# Side-chain changes in a helical minibinder for peptide deformylase

The binder covered a surface made of loops, a short stretch of strand and parts of helices on peptide deformylase from Campylobacterota. This surface mixed nonpolar patches with asparagines and acidic side chains. The binder, 83 residues long, met it mainly through the second of its helices.

Target sequence: MILEIVKYPDNRLKHKSTEIENFDDELHSFLDDMRETMIARNGIGLAGVQVGILKRVFIINIPNEENEYSDENLLEVINPKIVEKYGNTSYEEGCLSIPEYFETVQRAEKIDVSFFDRHGNEQRKRLSGLHAIAFQHEFDHLNGRVFVERISYMKKRKFEKEWKKRIRE

Starting binder sequence: SRREERRAAAELRKLQRKAKRAERAVARNGNVGQLIFLIQRLKRFLRENEGNPELAKEIKELIKQLLRAIRRARRRERAREQQ

Computed backbone of the complex, before any changes:
Amino acid sequence: MILEIVKYPDNRLKHKSTEIENFDDELHSFLDDMRETMIARNGIGLAGVQVGILKRVFIINIPNEENEYSDENLLEVINPKIVEKYGNTSYEEGCLSIPEYFETVQRAEKIDVSFFDRHGNEQRKRLSGLHAIAFQHEFDHLNGRVFVERISYMKKRKFEKEWKKRIRE
Amino acid sequence: SRREERRAAAELRKLQRKAKRAERAVARNGNVGQLIFLIQRLKRFLRENEGNPELAKEIKELIKQLLRAIRRARRRERAREQQ
Repeated sequence: MILEIVKYPDNRLKHKSTEIENFDDELHSFLDDMRETMIARNGIGLAGVQVGILKRVFIINIPNEENEYSDENLLEVINPKIVEKYGNTSYEEGCLSIPEYFETVQRAEKIDVSFFDRHGNEQRKRLSGLHAIAFQHEFDHLNGRVFVERISYMKKRKFEKEWKKRIRE
Repeated sequence: SRREERRAAAELRKLQRKAKRAERAVARNGNVGQLIFLIQRLKRFLRENEGNPELAKEIKELIKQLLRAIRRARRRERAREQQ
């Protein structure tokens, strides 16, 4: 099922999500809907709060070099932790909840993470590149933080002015 | 509306400039991640503008250009690995 995307400045995007306690068919159905929704929107990541479910879950699926989604690249992330961060990089990010706005954000270059898969099995990974950037972006959503909160003050002021005009139109 | 069409045309020109910059960077460093992202961004843009056939055609052409750039970068990567 294609779920509706929660749009900035909806108050739900500001709330901290709660942990998943049951790794059950409801969770699996929700993850399947999130995957379908993200692909239909040409996203590379989607957090539960962005579809109105304030649980600590997100997915990442970065298309391959032929620009195709593959299930083998799907990362389902439940109750994540960022254990350690290394280095610094910058990337022009966008968000399905803030359509048509893109801006450069600074992120850690590499991260060590832990999380659970849909069956409750613990996963530990070191991520770099696009996966590291995407994980940190989606992790912020679980803590009620959108990427425009990580850009410079001057750019944030400009964003807020432009966004107010867009909403009124 | 005409306002929305003018805004979309300006956005396409912006994306064309970003694509040109990204292709140059990929030619230097081989990192196709920026091109993958731009193609996803262009696919969303295409869906939102399917009602404008001329703009849709230009978006599709830019996507094809970026896919060729990815293929070129992959060929260079494979050749380097064989040396």

All structures and effects described here came from prediction, and real binding may differ. Each variant was compared with its parent, the best design up to that point.

## The surface around target Tyr91

The first variant had leucine in place of binder Phe37, a helix 2 residue that rested against target Ile44, Tyr91 and Leu130. Relative to the starting design, the mutation was predicted to favor complex formation strongly. Leucine kept the same partners, while binder Asn31 gained a hydrogen bond to target Tyr91 and binder Gln40 gained one to the backbone of target Asn42. The smaller side chain probably let the helix settle better against this nonpolar patch. This variant became the parent.

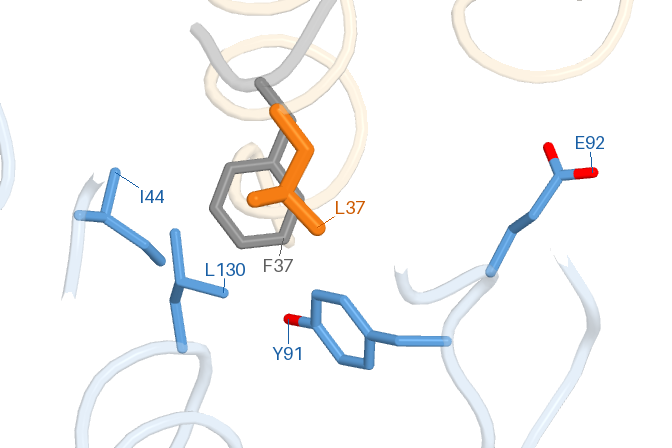
Leucine in place of binder Phe37 near target Ile44, Tyr91, Glu92 and Leu130, with the old side chain gray, the new one orange and target residues blue. In every panel, a dashed line is a polar contact in that particular model; a bond that most other predictions lack is treated as absent in the text.

The next variant combined phenylalanine in place of binder Asn31 with isoleucine in place of Gln34. Asn31, in a loop, had hydrogen-bonded to target Tyr91, and Gln34, in helix 2, to the backbone of target Glu92. The predicted outcome was a large loss of binding. No reliable placement on the target was found. Neither new side chain could form those hydrogen bonds, a plausible cause, although the mutations could not be judged separately.

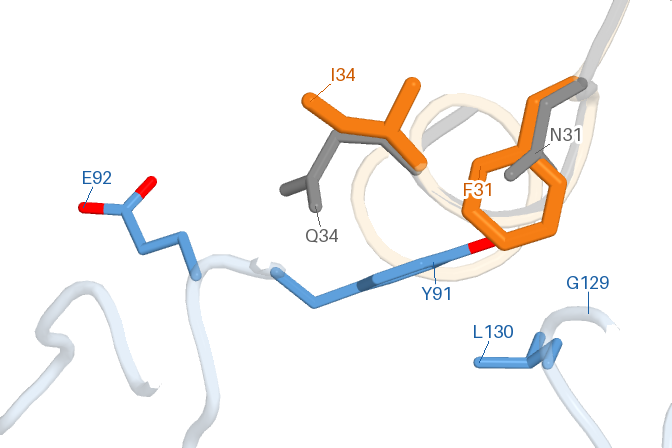
Phenylalanine and isoleucine in place of binder Asn31 and Gln34, overlaid on the parent's pose near target Tyr91, Glu92, Gly129 and Leu130.

Arginine in place of binder Gln34 altered only the residue bonded to the backbone of target Glu92. The substitution reduced predicted affinity. Arginine lay against target Tyr91 and hydrogen-bonded to Thr89 and the Ser90 backbone, but the bond to Glu92 was gone. Its contacts farther along the target chain apparently did not make up for the fit of glutamine.

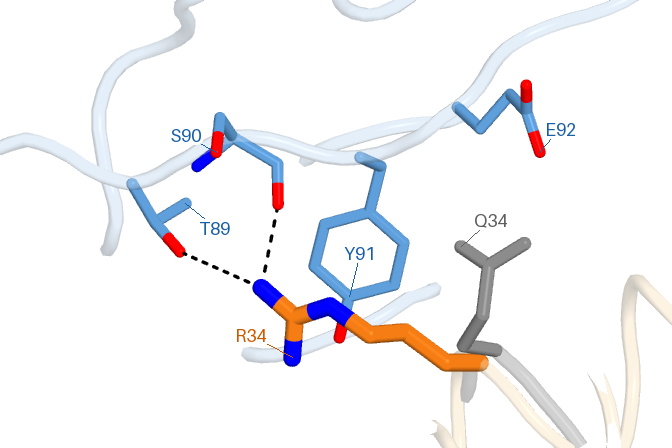
Arginine in place of binder Gln34, with target Thr89, Ser90, Tyr91 and Glu92.

## Helix 2 and the adjoining target loops

Lysine was introduced in place of binder Ile39, which only grazed target Asn67. The modelled complex stayed about as stable as before. Lysine lay against Asn67 and hydrogen-bonded to it, while binder Arg74 lost its salt bridge to target Glu65. Position 39 seemed peripheral enough to accept either a nonpolar or a charged side chain, and the parent was retained.

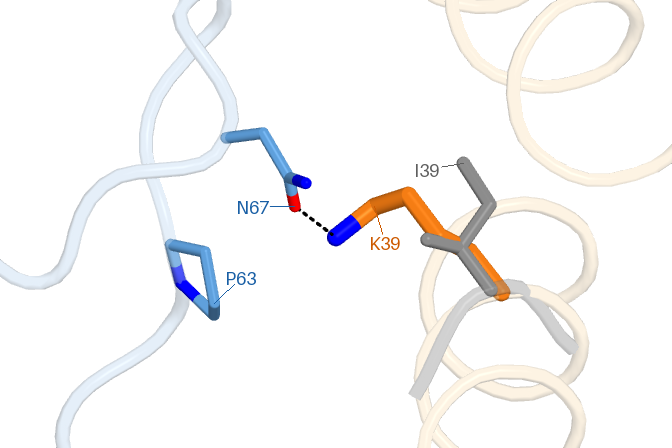
Lysine in place of binder Ile39, with target Pro63 and Asn67.

Another variant had valine in place of binder Gly33, which made slight contact with target Tyr91 and Leu130. Predicted binding was far worse than that of the parent, and the binder could not be positioned with confidence. Glycine has no side chain, so a branched residue here probably obstructed the close approach of helix 2.

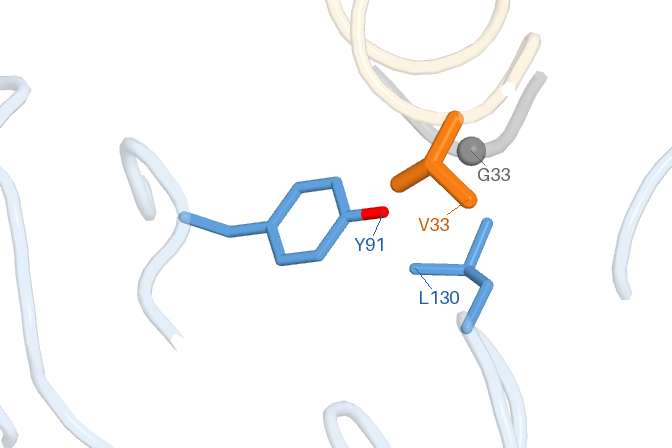
Valine in place of binder Gly33, with target Tyr91 and Leu130.

Tyrosine was tested in place of binder Gln40, which hydrogen-bonded to target Tyr69 and the backbone of target Asn42. Relative to the parent, the mutation seemed to disfavor formation of the modelled complex. The ring pressed against target Asn42, Ile44, Pro63 and Tyr69 but made neither hydrogen bond. Broader packing appeared to be a poor exchange for a well-placed amide.

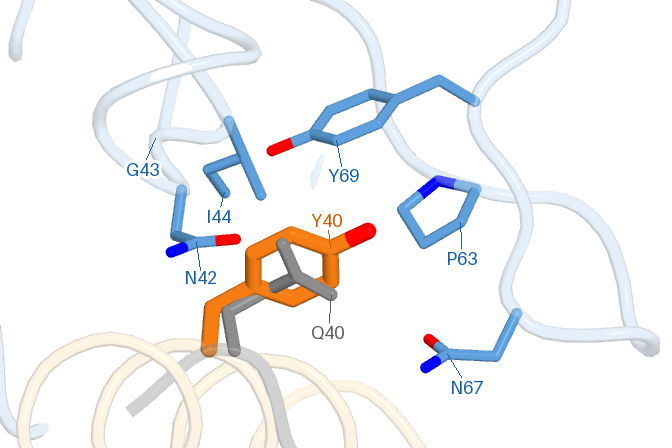
Tyrosine in place of binder Gln40, with target Asn42, Gly43, Ile44, Pro63, Asn67 and Tyr69.

Proline in place of binder Lys43 changed a helix 2 residue that hydrogen-bonded to the backbone of target Asn67. The computed outcome was a large loss of binding, with no dependable arrangement of the complex. Proline lacks the backbone NH that a helix needs, so it probably distorted the main binding helix in addition to removing the lysine contact.

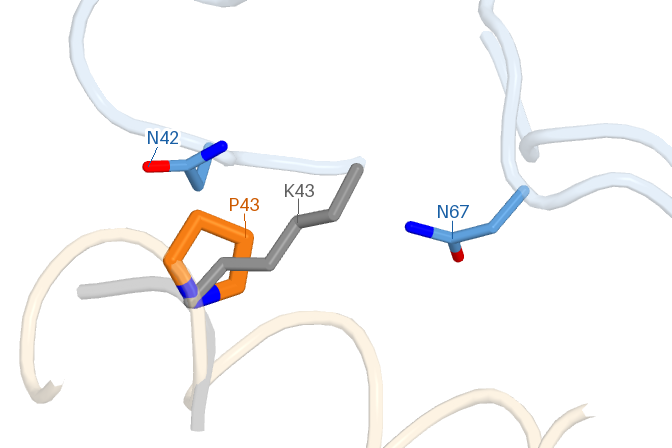
Proline in place of binder Lys43, overlaid on the parent's pose near target Asn42 and Asn67.

A further variant put arginine in place of binder Gln40, the partner of target Tyr69 and the Asn42 backbone. This substitution sharply reduced predicted affinity. Arginine nevertheless hydrogen-bonded to target Asn42, Asn67 and Tyr69 and packed broadly, including against Ile44 and Pro63, so the contacts alone did not explain the result. Both tyrosine and arginine are larger than glutamine, which suggested limited room, and partly burying a charge may have added to the cost.

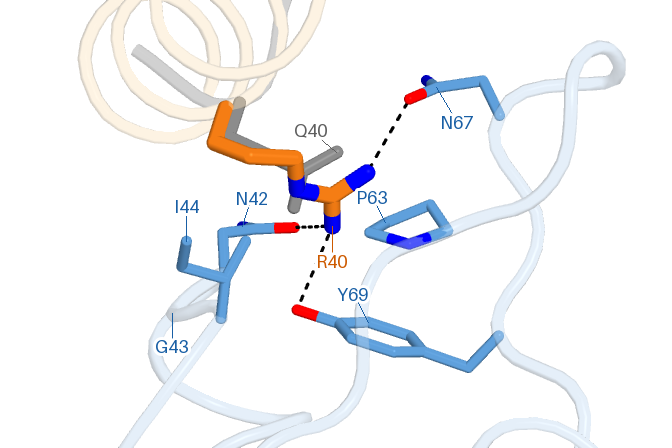
Arginine in place of binder Gln40, with target Asn42, Gly43, Ile44, Pro63, Asn67 and Tyr69.

Phenylalanine was placed at the position of binder Ile36, which nestled against target Ile62 and Leu130. Owing to this mutation, the modelled complex weakened. The ring kept contact with Ile62 but lost Leu130, and new contacts elsewhere did not compensate. The compact, branched shape of isoleucine probably spanned these target residues better.

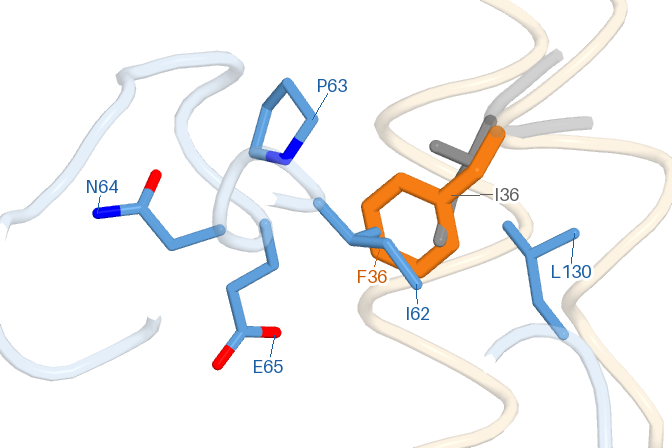
Phenylalanine in place of binder Ile36, with target Ile62, Pro63, Asn64, Glu65 and Leu130.

Asparagine in place of binder Gln34 was paired with tyrosine in place of Lys43. The original residues hydrogen-bonded to the backbones of target Glu92 and Asn67, respectively. Binding was predicted to be far worse than that of the parent. Asparagine kept the Glu92 bond and touched target Tyr91, whereas tyrosine merely leaned on Asn67. Binder Gln40 also lost its bond to target Asn42, and binder Arg74 and Arg78 lost contacts with target Glu65. These scattered losses suggested a shift of the binder that could not be assigned to either mutation.

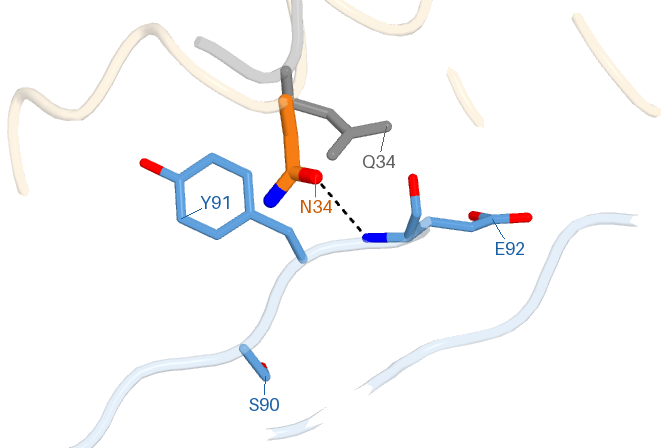
Asparagine in place of binder Gln34, with target Ser90, Tyr91 and Glu92.

The next variant carried aspartate in place of binder Asn31 and glutamine in place of Arg44. Asn31 hydrogen-bonded to target Tyr91, while Arg44, in helix 2, lay against target Arg41 and Asn42 and bonded to the Asn42 backbone. Relative to the parent, the pair was predicted to favor complex formation. Aspartate kept the Tyr91 bond, glutamine bonded to the Asn42 side chain, and binder Lys43 gained a bond to the side chain of target Asn67. A carboxylate may have been a better acceptor for the tyrosine hydroxyl, and glutamine may have relieved repulsion from target Arg41, but neither effect was isolated. Both mutations were carried forward in the new parent.

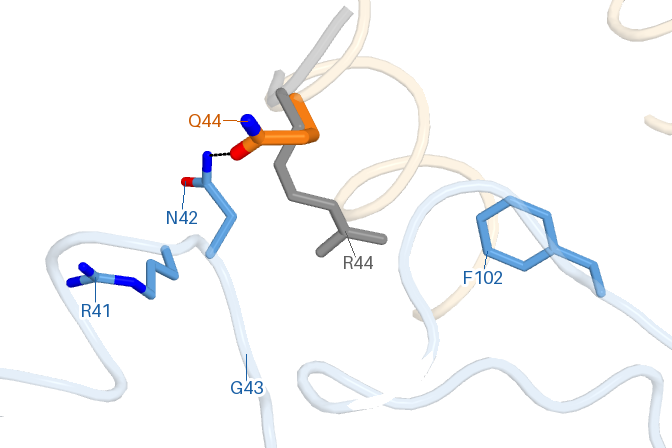
Glutamine in place of binder Arg44, with target Arg41, Asn42, Gly43 and Phe102.

## The outer helices and the rim of the interface

Alanine in place of binder Arg28, in helix 1, was combined with glutamate in place of Lys64, in helix 3. Neither original residue touched the target consistently. The predicted outcome was no real change in binding. The new residues also stayed clear of the target, which probably explained the tolerance, and the parent was kept.

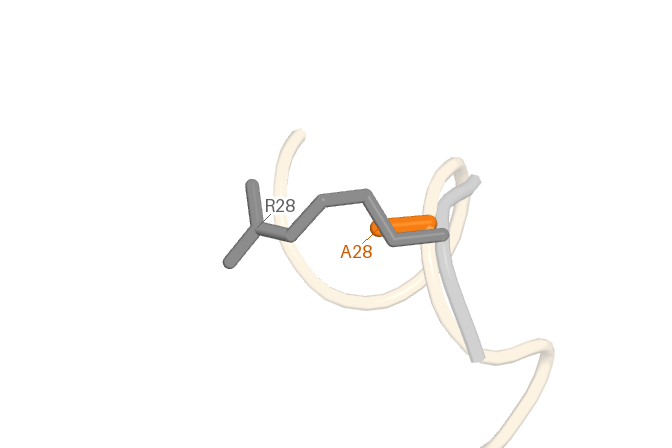
Alanine in place of binder Arg28, with no target residue near enough to show.

Tyrosine in place of binder Arg71 and valine in place of Arg78 altered helix 3, where the arginines formed salt bridges with target Glu66 and Glu65, respectively. Together the substitutions reduced predicted affinity. Neither new residue made lasting contact with the target, although binder Ile70 came to rest on Glu65. Removing positive charge opposite this acidic loop was the likely cause.

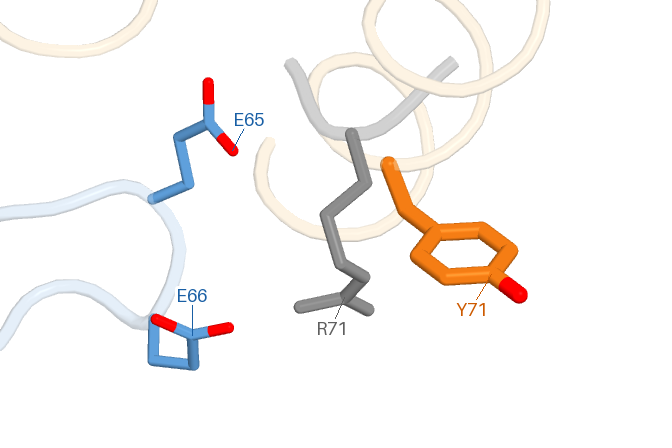
Tyrosine in place of binder Arg71, with target Glu65 and Glu66.

Aspartate was introduced in place of binder Asn52, a loop residue with no persistent target contact. The modelled complex remained about as stable as before. Aspartate made no contact either, and loss of the salt bridge between binder Arg71 and target Glu66 had no evident cost. The position appeared too remote to matter, and the mutation was not kept.

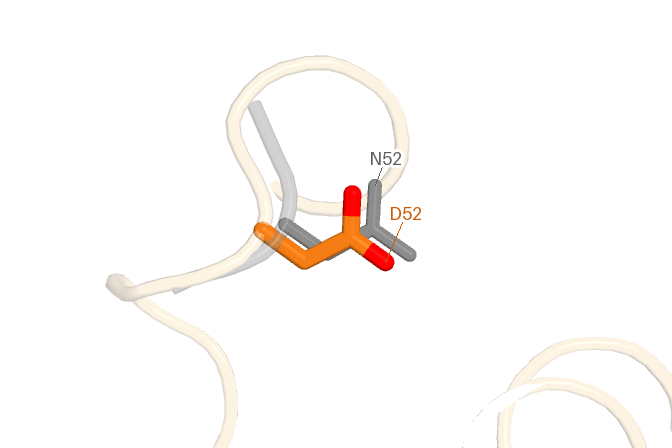
Aspartate in place of binder Asn52, with no target residue in drawing range.

Aspartate in place of binder Lys14 and glutamate in place of Arg21 reversed charges on helix 1, at positions that did not regularly touch the target. Predicted binding was on par with that of the parent, which was retained. The acidic residues likewise made no steady contacts, suggesting that charge mattered little away from the interface.

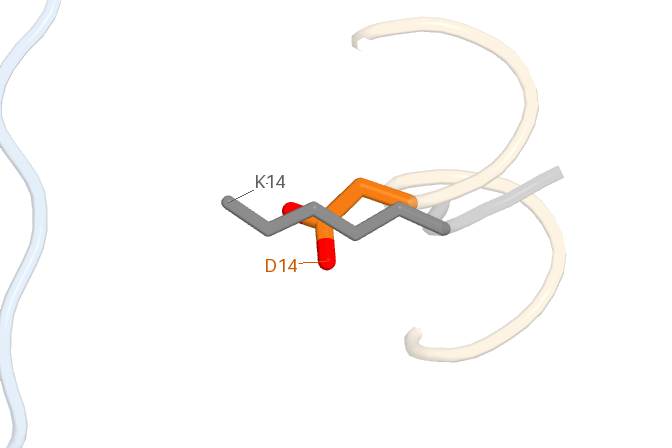
Aspartate in place of binder Lys14, with no target residue close enough to draw.

Methionine in place of binder Arg47 was combined with tyrosine in place of Arg71. Arg47, in helix 2, brushed target Ala40 and Asn42, while Arg71 paired with target Glu66. Relative to the parent, the mutations seemed to leave predicted complex formation unaffected, and they were not carried forward. Methionine settled against target Arg41, and tyrosine again had no stable partner. The Arg71 salt bridge thus looked dispensable, pointing to Arg78 as the likelier source of the earlier helix 3 loss, although methionine could have masked a cost here.

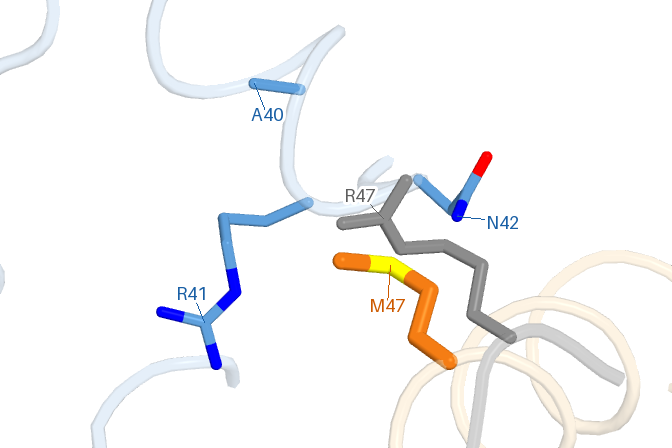
Methionine in place of binder Arg47, with target Ala40, Arg41 and Asn42.

## The central face of helix 2

Tryptophan in place of binder Gln34 was paired with arginine in place of Lys43. In this parent, Gln34 only lightly touched target Tyr91 and Glu92, and Lys43 hydrogen-bonded to target Asn67. The computed outcome was a large loss of binding. Tryptophan lay on Tyr91, and arginine turned to target Glu66 and the Glu65 backbone. Binder Asp31 lost its bond to Tyr91, and binder Ile36 moved from target Ile62 and Leu130 to Asn64 and Glu65. The helix appeared to have slid off its nonpolar seat, and either mutation could have contributed.

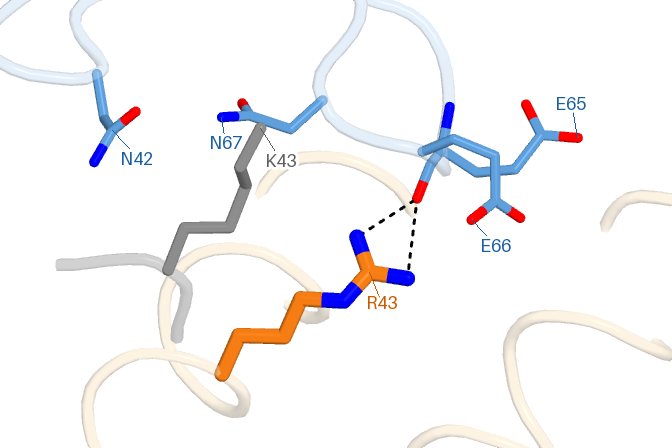
Arginine in place of binder Lys43, with target Asn42, Glu65, Glu66 and Asn67.

Leucine in place of binder Ile36 was combined with methionine in place of Leu37. Ile36 contacted target Ile62 and Leu130, and Leu37 contacted target Ile44, Tyr91 and Leu130. The substitutions greatly reduced predicted affinity. Position 36 lost Ile62 and position 37 lost Tyr91. Although their separate effects were unknown, the result suggested that this patch required particular shapes as well as nonpolar character.

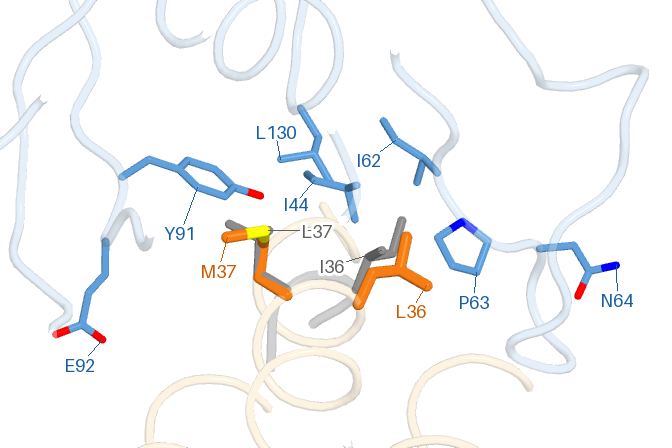
Leucine in place of binder Ile36 and methionine in place of Leu37, with target Ile44, Ile62, Pro63, Asn64, Tyr91, Glu92 and Leu130.

## What the predictions favored on this target

The best design carried aspartate in place of Asn31, leucine in place of Phe37 and glutamine in place of Arg44. Its interface was modelled with confidence, and its predicted binding was far better than that of the starting design.

Best binder sequence: SRREERRAAAELRKLQRKAKRAERAVARNGDVGQLILLIQRLKQFLRENEGNPELAKEIKELIKQLLRAIRRARRRERAREQQ

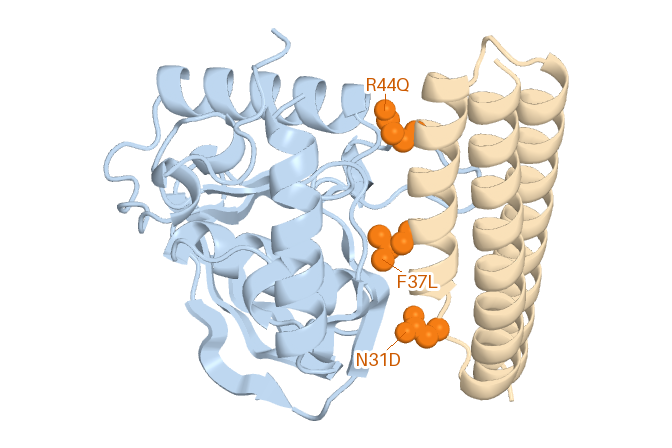
The whole final complex, with the target pale blue, the binder pale orange and side chains that differ from the start shown as orange spheres.

The predictions favored a closely fitted aliphatic center, with binder Ile36 and Leu37 on the patch formed by target Ile44, Ile62, Tyr91 and Leu130, and Gly33 leaving room beside them. Around this center they favored polar side chains of modest size: binder Asp31 for target Tyr91, Gln34 near target Glu92, Gln40 for target Asn42, Asn67 and Tyr69, and Gln44 for target Asn42. Binder Lys43 supplied a hydrogen bond to target Asn67. The evidence for positions 31, 43 and 44 came mostly from paired mutations.

Positive charge on helix 3 opposite target Glu65, supplied by binder Arg74 and Arg78, also appeared useful. Binder Lys18 and Arg41 formed salt bridges with target Glu92 but were never varied. Binder positions 14, 21, 28, 39, 52 and 64 tolerated the changes tried, as did 47 and 71 together.

The predictions argued against aromatic rings at binder positions 36 and 37, added bulk at 33, 34 or 40, and proline within helix 2. On this surface, preserving the fit of that helix appeared to matter more than adding contacts.